# Side-chain replacements in a minibinder against a DUF5640 protein

The target is a DUF5640 domain-containing protein from Flavobacteriia: MKILKKLSFALLTLMLLFSFTAPDGEHVGKWKGKDKGDIGFLTLSSDGYATFEFNGQTMGGKSYDHQGTKAAMKYTVNDGTSPTSIDFIILDLEEDTELGRLKGIINMKTSNEMEMAISFGGGAGRPTDFSNDAIVFNRMK

The starting design is a 65-residue minibinder: DYLERQARRLPGVSIPARFFGEIMLIRDDHLIRKNPGDPELIRRIERDWRRTIEEFRELRRRNQQ

Modelled complex:
Amino acid sequence: MKILKKLSFALLTLMLLFSFTAPDGEHVGKWKGKDKGDIGFLTLSSDGYATFEFNGQTMGGKSYDHQGTKAAMKYTVNDGTSPTSIDFIILDLEEDTELGRLKGIINMKTSNEMEMAISFGGGAGRPTDFSNDAIVFNRMK
Amino acid sequence: DYLERQARRLPGVSIPARFFGEIMLIRDDHLIRKNPGDPELIRRIERDWRRTIEEFRELRRRNQQ
């Protein structure tokens, strides 16, 4: 009887730890990236949506309107690859279809520094390293 | 195809600007597919790109001062 109660408490504690320390939680937050004099802000929410702000314009989130198109931008993180993969997925909310996605990789250099590389040029493959087109995002409060 | 080539011609453009531009390309491609053969749409997309590039250049000049 005492061993079963200890096992139940340990399982409950482990479940709380999994819920509290989920791998995709470390990238969650608001990030500031500076490159060549430009500043972009990236917000990664715990429920899987991304918002990007640049030059006073904001795109993404659960719903945004751009020239009459209702869209969302989701993100996914896959720690099963090396480097860790990140995808930004653009959805058309009226037609309920994926419009396209940006494929990238991330590296959490510290809990407050996220290195990111994105494949640009539409339909290009995922980057394999951070040698080109890479930026460091610094966590904001 | 045209929009893809234009995106490749931004090699000196910052990562934040490239990210913004790629999101624009995804939406532009969707609009073109949804409205095939609409020359007014193509002209509007091209004008918006020219304006966006000039705005990015102007922002960079101000940030360097």

The site lies mostly on the target's strands, where F52, F54, M59, M73, F88, I90, L102 and I118 form a nonpolar surface, accompanied by polar residues such as D35, D38, H66 and Q67. The binder's second helix lies across this surface, supported by the preceding loop and the third helix.

Every structure and outcome here is computed, and none comes from a laboratory measurement. Each trial modifies the reference, meaning the best design so far, and is compared with it.

## 1. P16L

Binder P16 rests against target D38, I39, G40, F54 and I135. Is P16L predicted to give a stronger binder, a weaker one or no change?

Essentially no change, so the starting design remains the reference. Leucine also reaches target K34, F52 and F137, while hydrogen bonds shift elsewhere. There seems to be room for a larger side chain, but no reward for it.

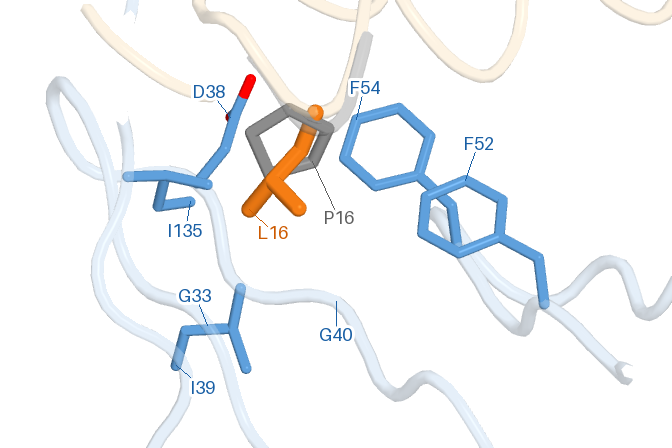
P16L beside target D38, I39, F52, F54 and I135, with the old side chain gray, the new one orange and target residues blue. Throughout, dashed lines are the polar contacts of just the one model drawn; a bond that most other predictions lack is treated as absent in the text.

## 2. D48N

In the binder's third helix, D48 hydrogen-bonds to target Q67. Would D48N be expected to bind any differently from the reference?

Yes, more strongly in the prediction, and D48N is carried forward. Asparagine only grazes Q67, but binder S14, I15 and F19 gain contacts with target K36, A134 and F120, respectively. Removing a negative charge may help the binder settle, although the local contacts do not explain the gain.

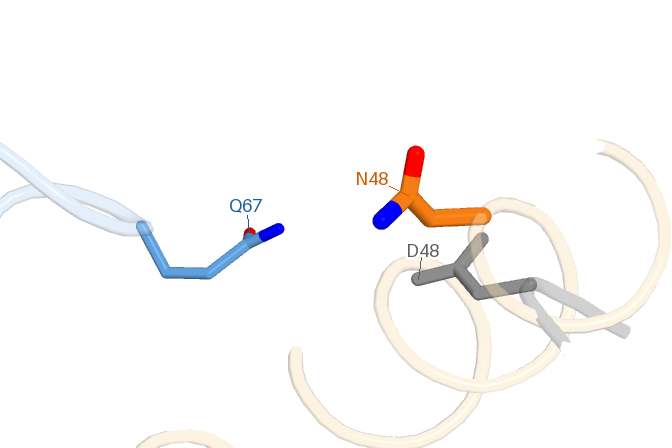
D48N beside target Q67.

## 3. R18Y+L59D

Binder R18 lies against target F120, and binder L59 against target F54 and N55. Does predicted binding rise after R18Y+L59D?

No, it falls, and the pair is dropped. Tyrosine still meets F120, while aspartate hydrogen-bonds to N55 but loses F54. Trading nonpolar packing for a charge could be costly, but the trial does not separate the two replacements.

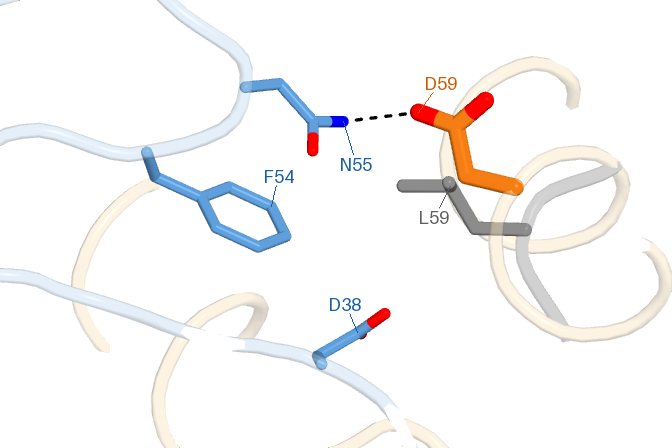
L59D beside target D38, F54 and N55.

## 4. R44S

In the reference, R44 of the binder's third helix hydrogen-bonds to target Q67. Does R44S tighten or loosen the modelled complex?

It loosens the complex, so arginine stays. Serine makes no lasting contact with the target, probably because it is too short to reach Q67.

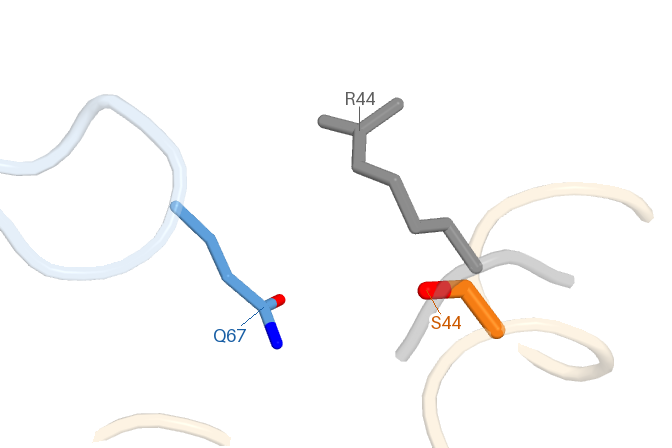
R44S beside target Q67.

## 5. R18V

Binder R18 leans on target F120 from the second helix. Does R18V count as stronger, weaker or unchanged in predicted binding?

Weaker, and the reference stands. Valine keeps the F120 contact, but others disappear, including binder I23 with target I90. Valine branches close to the backbone and suits helices poorly, which may disturb the fit.

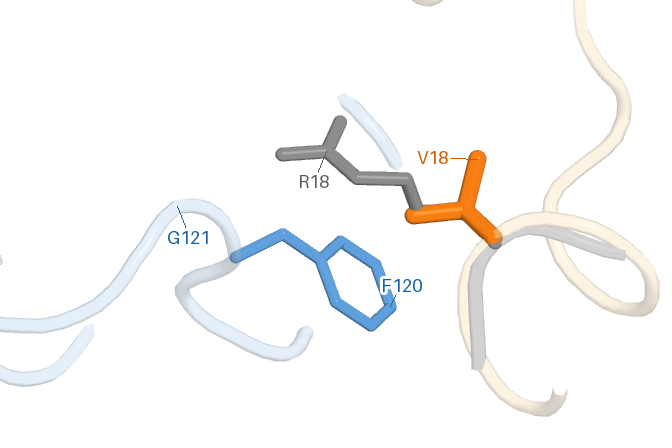
R18V beside target F120 and G121.

## 6. V13F

Binder V13, in the loop before the second helix, only brushes target K36. Would V13F change how the design is predicted to bind?

Yes, it is predicted to bind far more strongly, and V13F joins the reference. Phenylalanine hardly engages K36 either, but binder M24 now meets target M59, and binder R27 hydrogen-bonds to the backbone of target T69. Direct contact cannot explain the gain; the ring may instead steady the binder's own fold.

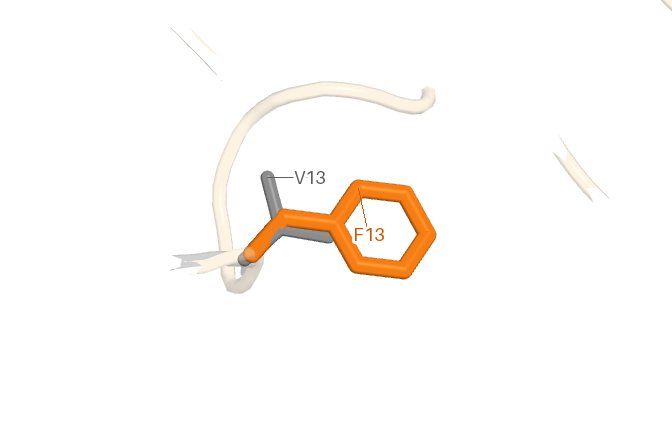
V13F, with no target residue near enough to be drawn.

## 7. F13Y

F13Y adds a hydroxyl to that same binder ring, which just skims target K36. Does computed binding rise?

No, it falls, so phenylalanine is kept. The contacts are unchanged and offer no explanation. Perhaps the ring occupies nonpolar surroundings where a hydroxyl lacks a partner.

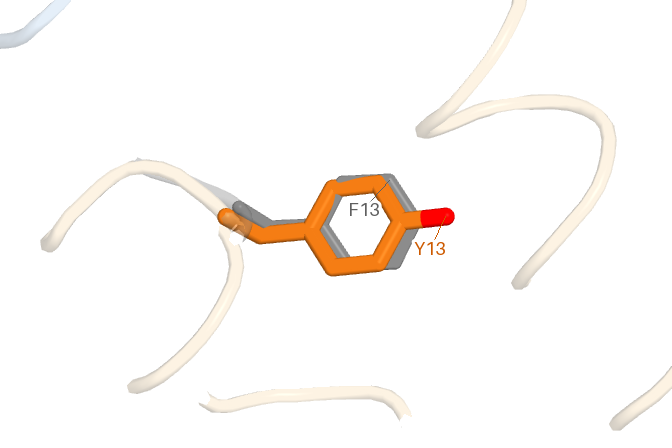
F13Y, with no target residue close enough to appear.

## 8. F19L

Binder F19 sits among target F52, F88, L102, I118 and F120. In the model, does F19L tighten or loosen the complex?

Neither to any real extent, and F19 stays. Leucine retains only F52, which binder I23 now touches too. The tolerance is surprising given the lost contacts, and suggests that a smaller nonpolar side chain can suffice.

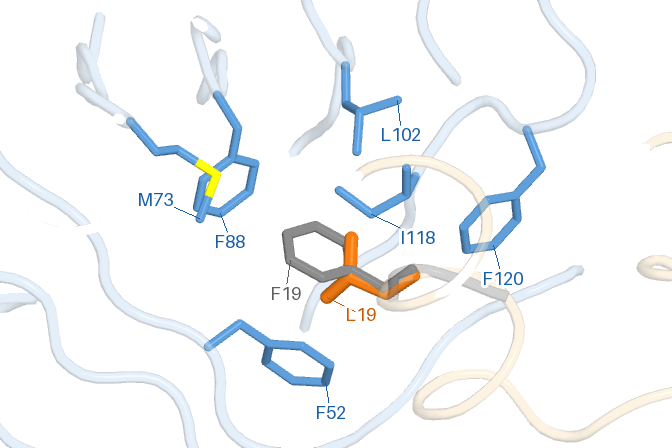
F19L among target F52, M73, F88, L102, I118 and F120.

## 9. E22M

Binder E22 lies on target L102 and F120 and hydrogen-bonds to the backbone of target G121. Should E22M be classed as a stronger, weaker or unchanged binder in the prediction?

Stronger, and it becomes the reference. Methionine gives up the hydrogen bond and keeps both nonpolar neighbours. They probably suit it better than a carboxylate, which is costly to shield from water.

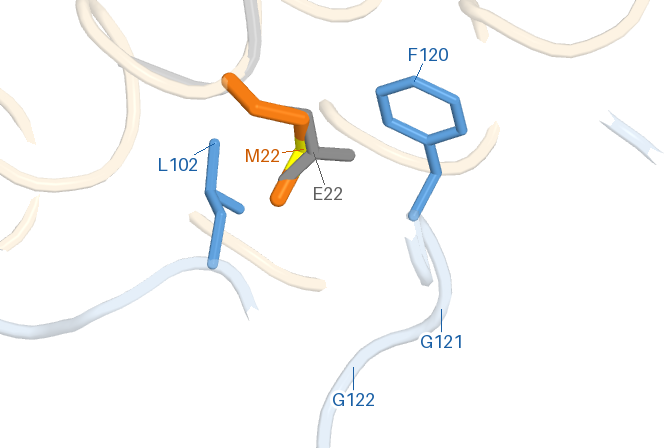
E22M beside target L102, F120 and G121.

## 10. R27I+R50E

Binder R27 touches target H66 and L99, hydrogen-bonds to T69 and forms a salt bridge with D92. Binder R50, in the third helix, has no regular partner on the target. Would R27I+R50E alter predicted binding?

Yes, it strengthens, and both replacements are carried forward. Isoleucine fits against target Y64, H66, T69 and I90, while binder E50 stays off the interface. Nonpolar packing may outweigh the lost salt bridge, but the charge reversal could also contribute, so neither earns the credit alone.

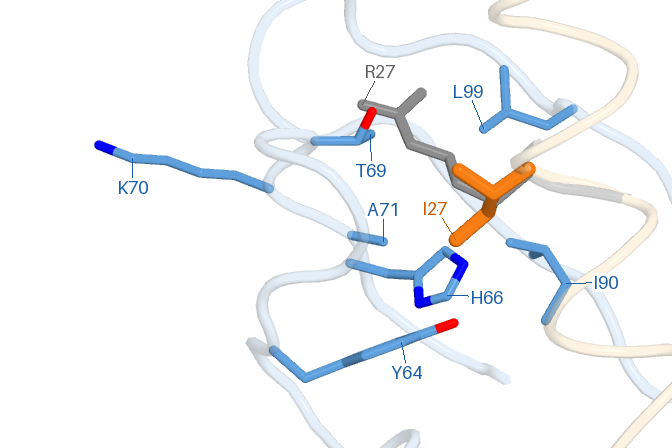
R27I among target Y64, H66, T69, I90 and L99.

## 11. R18Q

Binder R18 now has a salt bridge with target D133 as well as its contact with target F120. Does R18Q raise predicted binding?

No, it stays flat, and arginine remains. Glutamine keeps F120 without the salt bridge, which therefore looks dispensable. Unlike valine, glutamine shares arginine's flexible, helix-friendly stem, and that may be what matters.

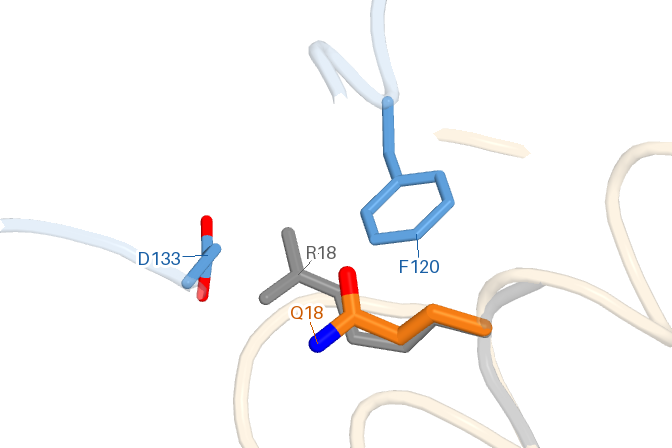
R18Q beside target F120 and D133.

## 12. L59M

From the third helix, binder L59 contacts target F54 and N55. Is the computed complex tighter or looser with L59M?

Neither; it is about the same, and leucine is retained. Methionine reaches the same residues, so these similarly sized nonpolar side chains appear interchangeable.

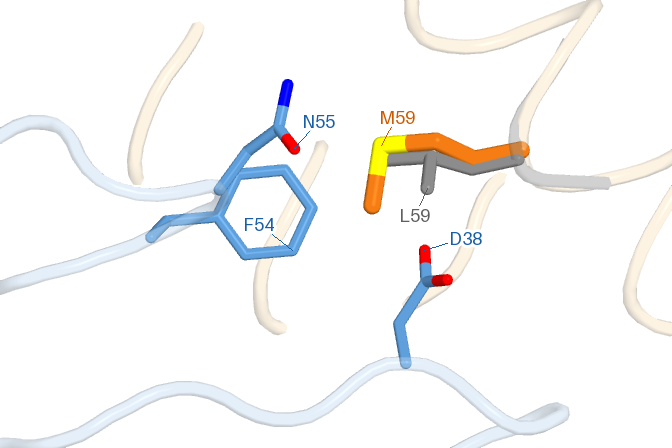
L59M beside target D38, F54 and N55.

## 13. F20M+R43A

Binder F20 covers target F52, F54, Q57 and M59, whereas binder R43 makes no consistent target contact. Where does F20M+R43A belong in predicted strength: higher, lower or unchanged?

About unchanged, so neither is adopted. Methionine meets the ring's former partners, and alanine stays clear of the target. A flexible nonpolar chain seems able to stand in for the ring, unless the two replacements offset each other.

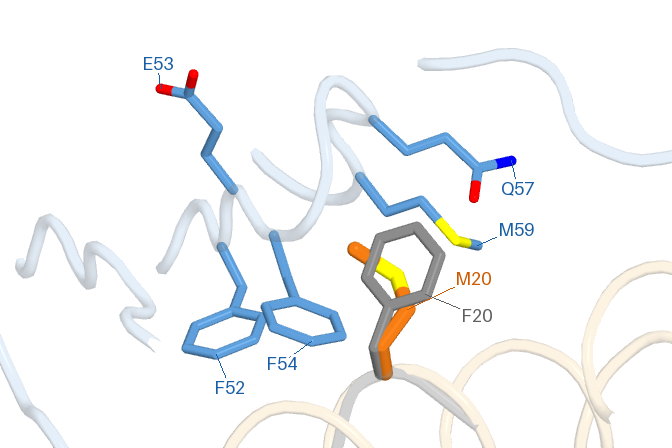
F20M beside target F52, F54, Q57 and M59.

## 14. G12W+I15H

Binder loop residue G12 scarcely reaches target K36. Binder I15 nestles against target D35, F120, D133 and I135, and its backbone hydrogen-bonds to D35. Would G12W+I15H bind any differently in the model?

Yes, modelled binding is weaker, and the pair is set aside. Tryptophan also makes little contact. Histidine adds hydrogen bonds to target D35 and D133 but loses F120. Those bonds may not repay the lost nonpolar packing, or the loop may need glycine's flexibility.

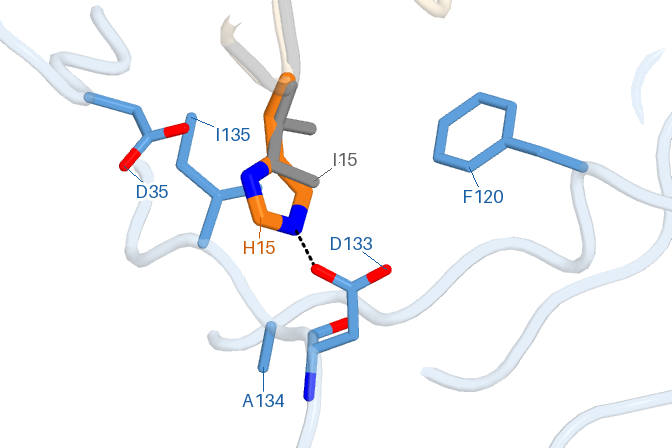
I15H among target D35, F120, D133, A134 and I135.

## 15. P16L+A17S

Binder P16 now contacts target I39, G40, F52, F54 and I135, and binder A17 also touches F54. Does expected binding rise with P16L+A17S?

No, it stays level, and the reference holds. Leucine again extends to target K34 and F137, while serine keeps F54 and hydrogen-bonds to target D38. That bond may merely substitute for one with water.

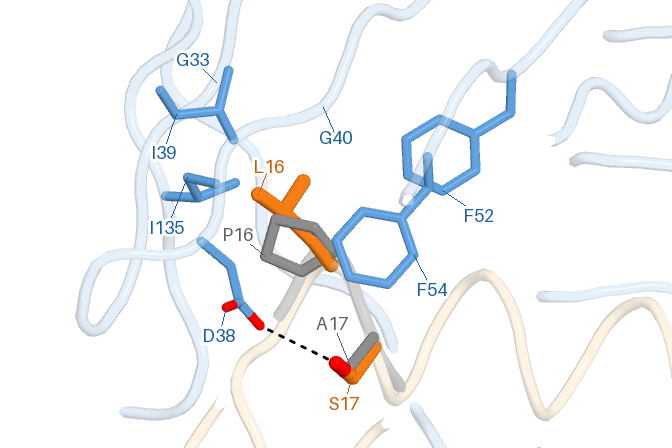
P16L+A17S beside target D38, I39, F52, F54 and I135.

## 16. F20L

The ring of binder F20 rests on target F52, F54, Q57 and M59. Does F20L tighten or loosen the predicted complex?

Neither appreciably, so phenylalanine stays. Leucine preserves those contacts. Together with the methionine variant, this suggests that the position needs no aromatic ring.

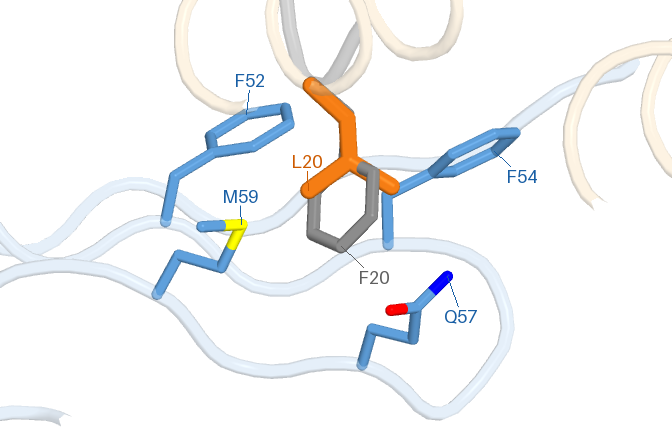
F20L beside target F52, F54, Q57 and M59.

## The best design and what the predictions favor

The best design carries V13F+E22M+R27I+D48N+R50E and is predicted to bind far more strongly than the start, with a confidently modelled interface.

Its sequence is: DYLERQARRLPGFSIPARFFGMIMLIIDDHLIRKNPGDPELIRRIERNWERTIEEFRELRRRNQQ

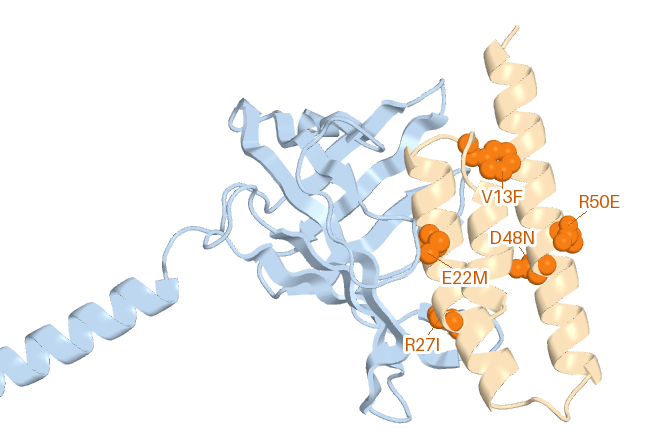
The whole final complex, with the target pale blue, the binder pale orange and side chains that differ from the start as orange spheres.

The predictions favor a largely nonpolar helical face against the target's strands, carried by binder positions 15, 16, 19, 20, 22, 23, 26 and 27. Methionine is preferred to glutamate at 22, beside target L102 and F120, and isoleucine at 27 does well when paired with R50E. Leucine is tolerated at 16, 19 and 20, each in a separate design. Binder I23 and I26 cover target M59, M73, I90 and L102 between them, but no trial varies them.

Around this face, the predictions favor phenylalanine at binder position 13, a long flexible side chain such as arginine or glutamine at 18, arginine at 44 to reach target Q67, asparagine over aspartate at 48, and leucine or methionine at 59.

They disfavor valine or tyrosine at 13, valine at 18 and serine at 44, along with the pairs R18Y+L59D and G12W+I15H. Extra contacts and hydrogen bonds alone are a poor guide to predicted binding at this site, where matching nonpolar side chains to the nonpolar surface appears to matter more.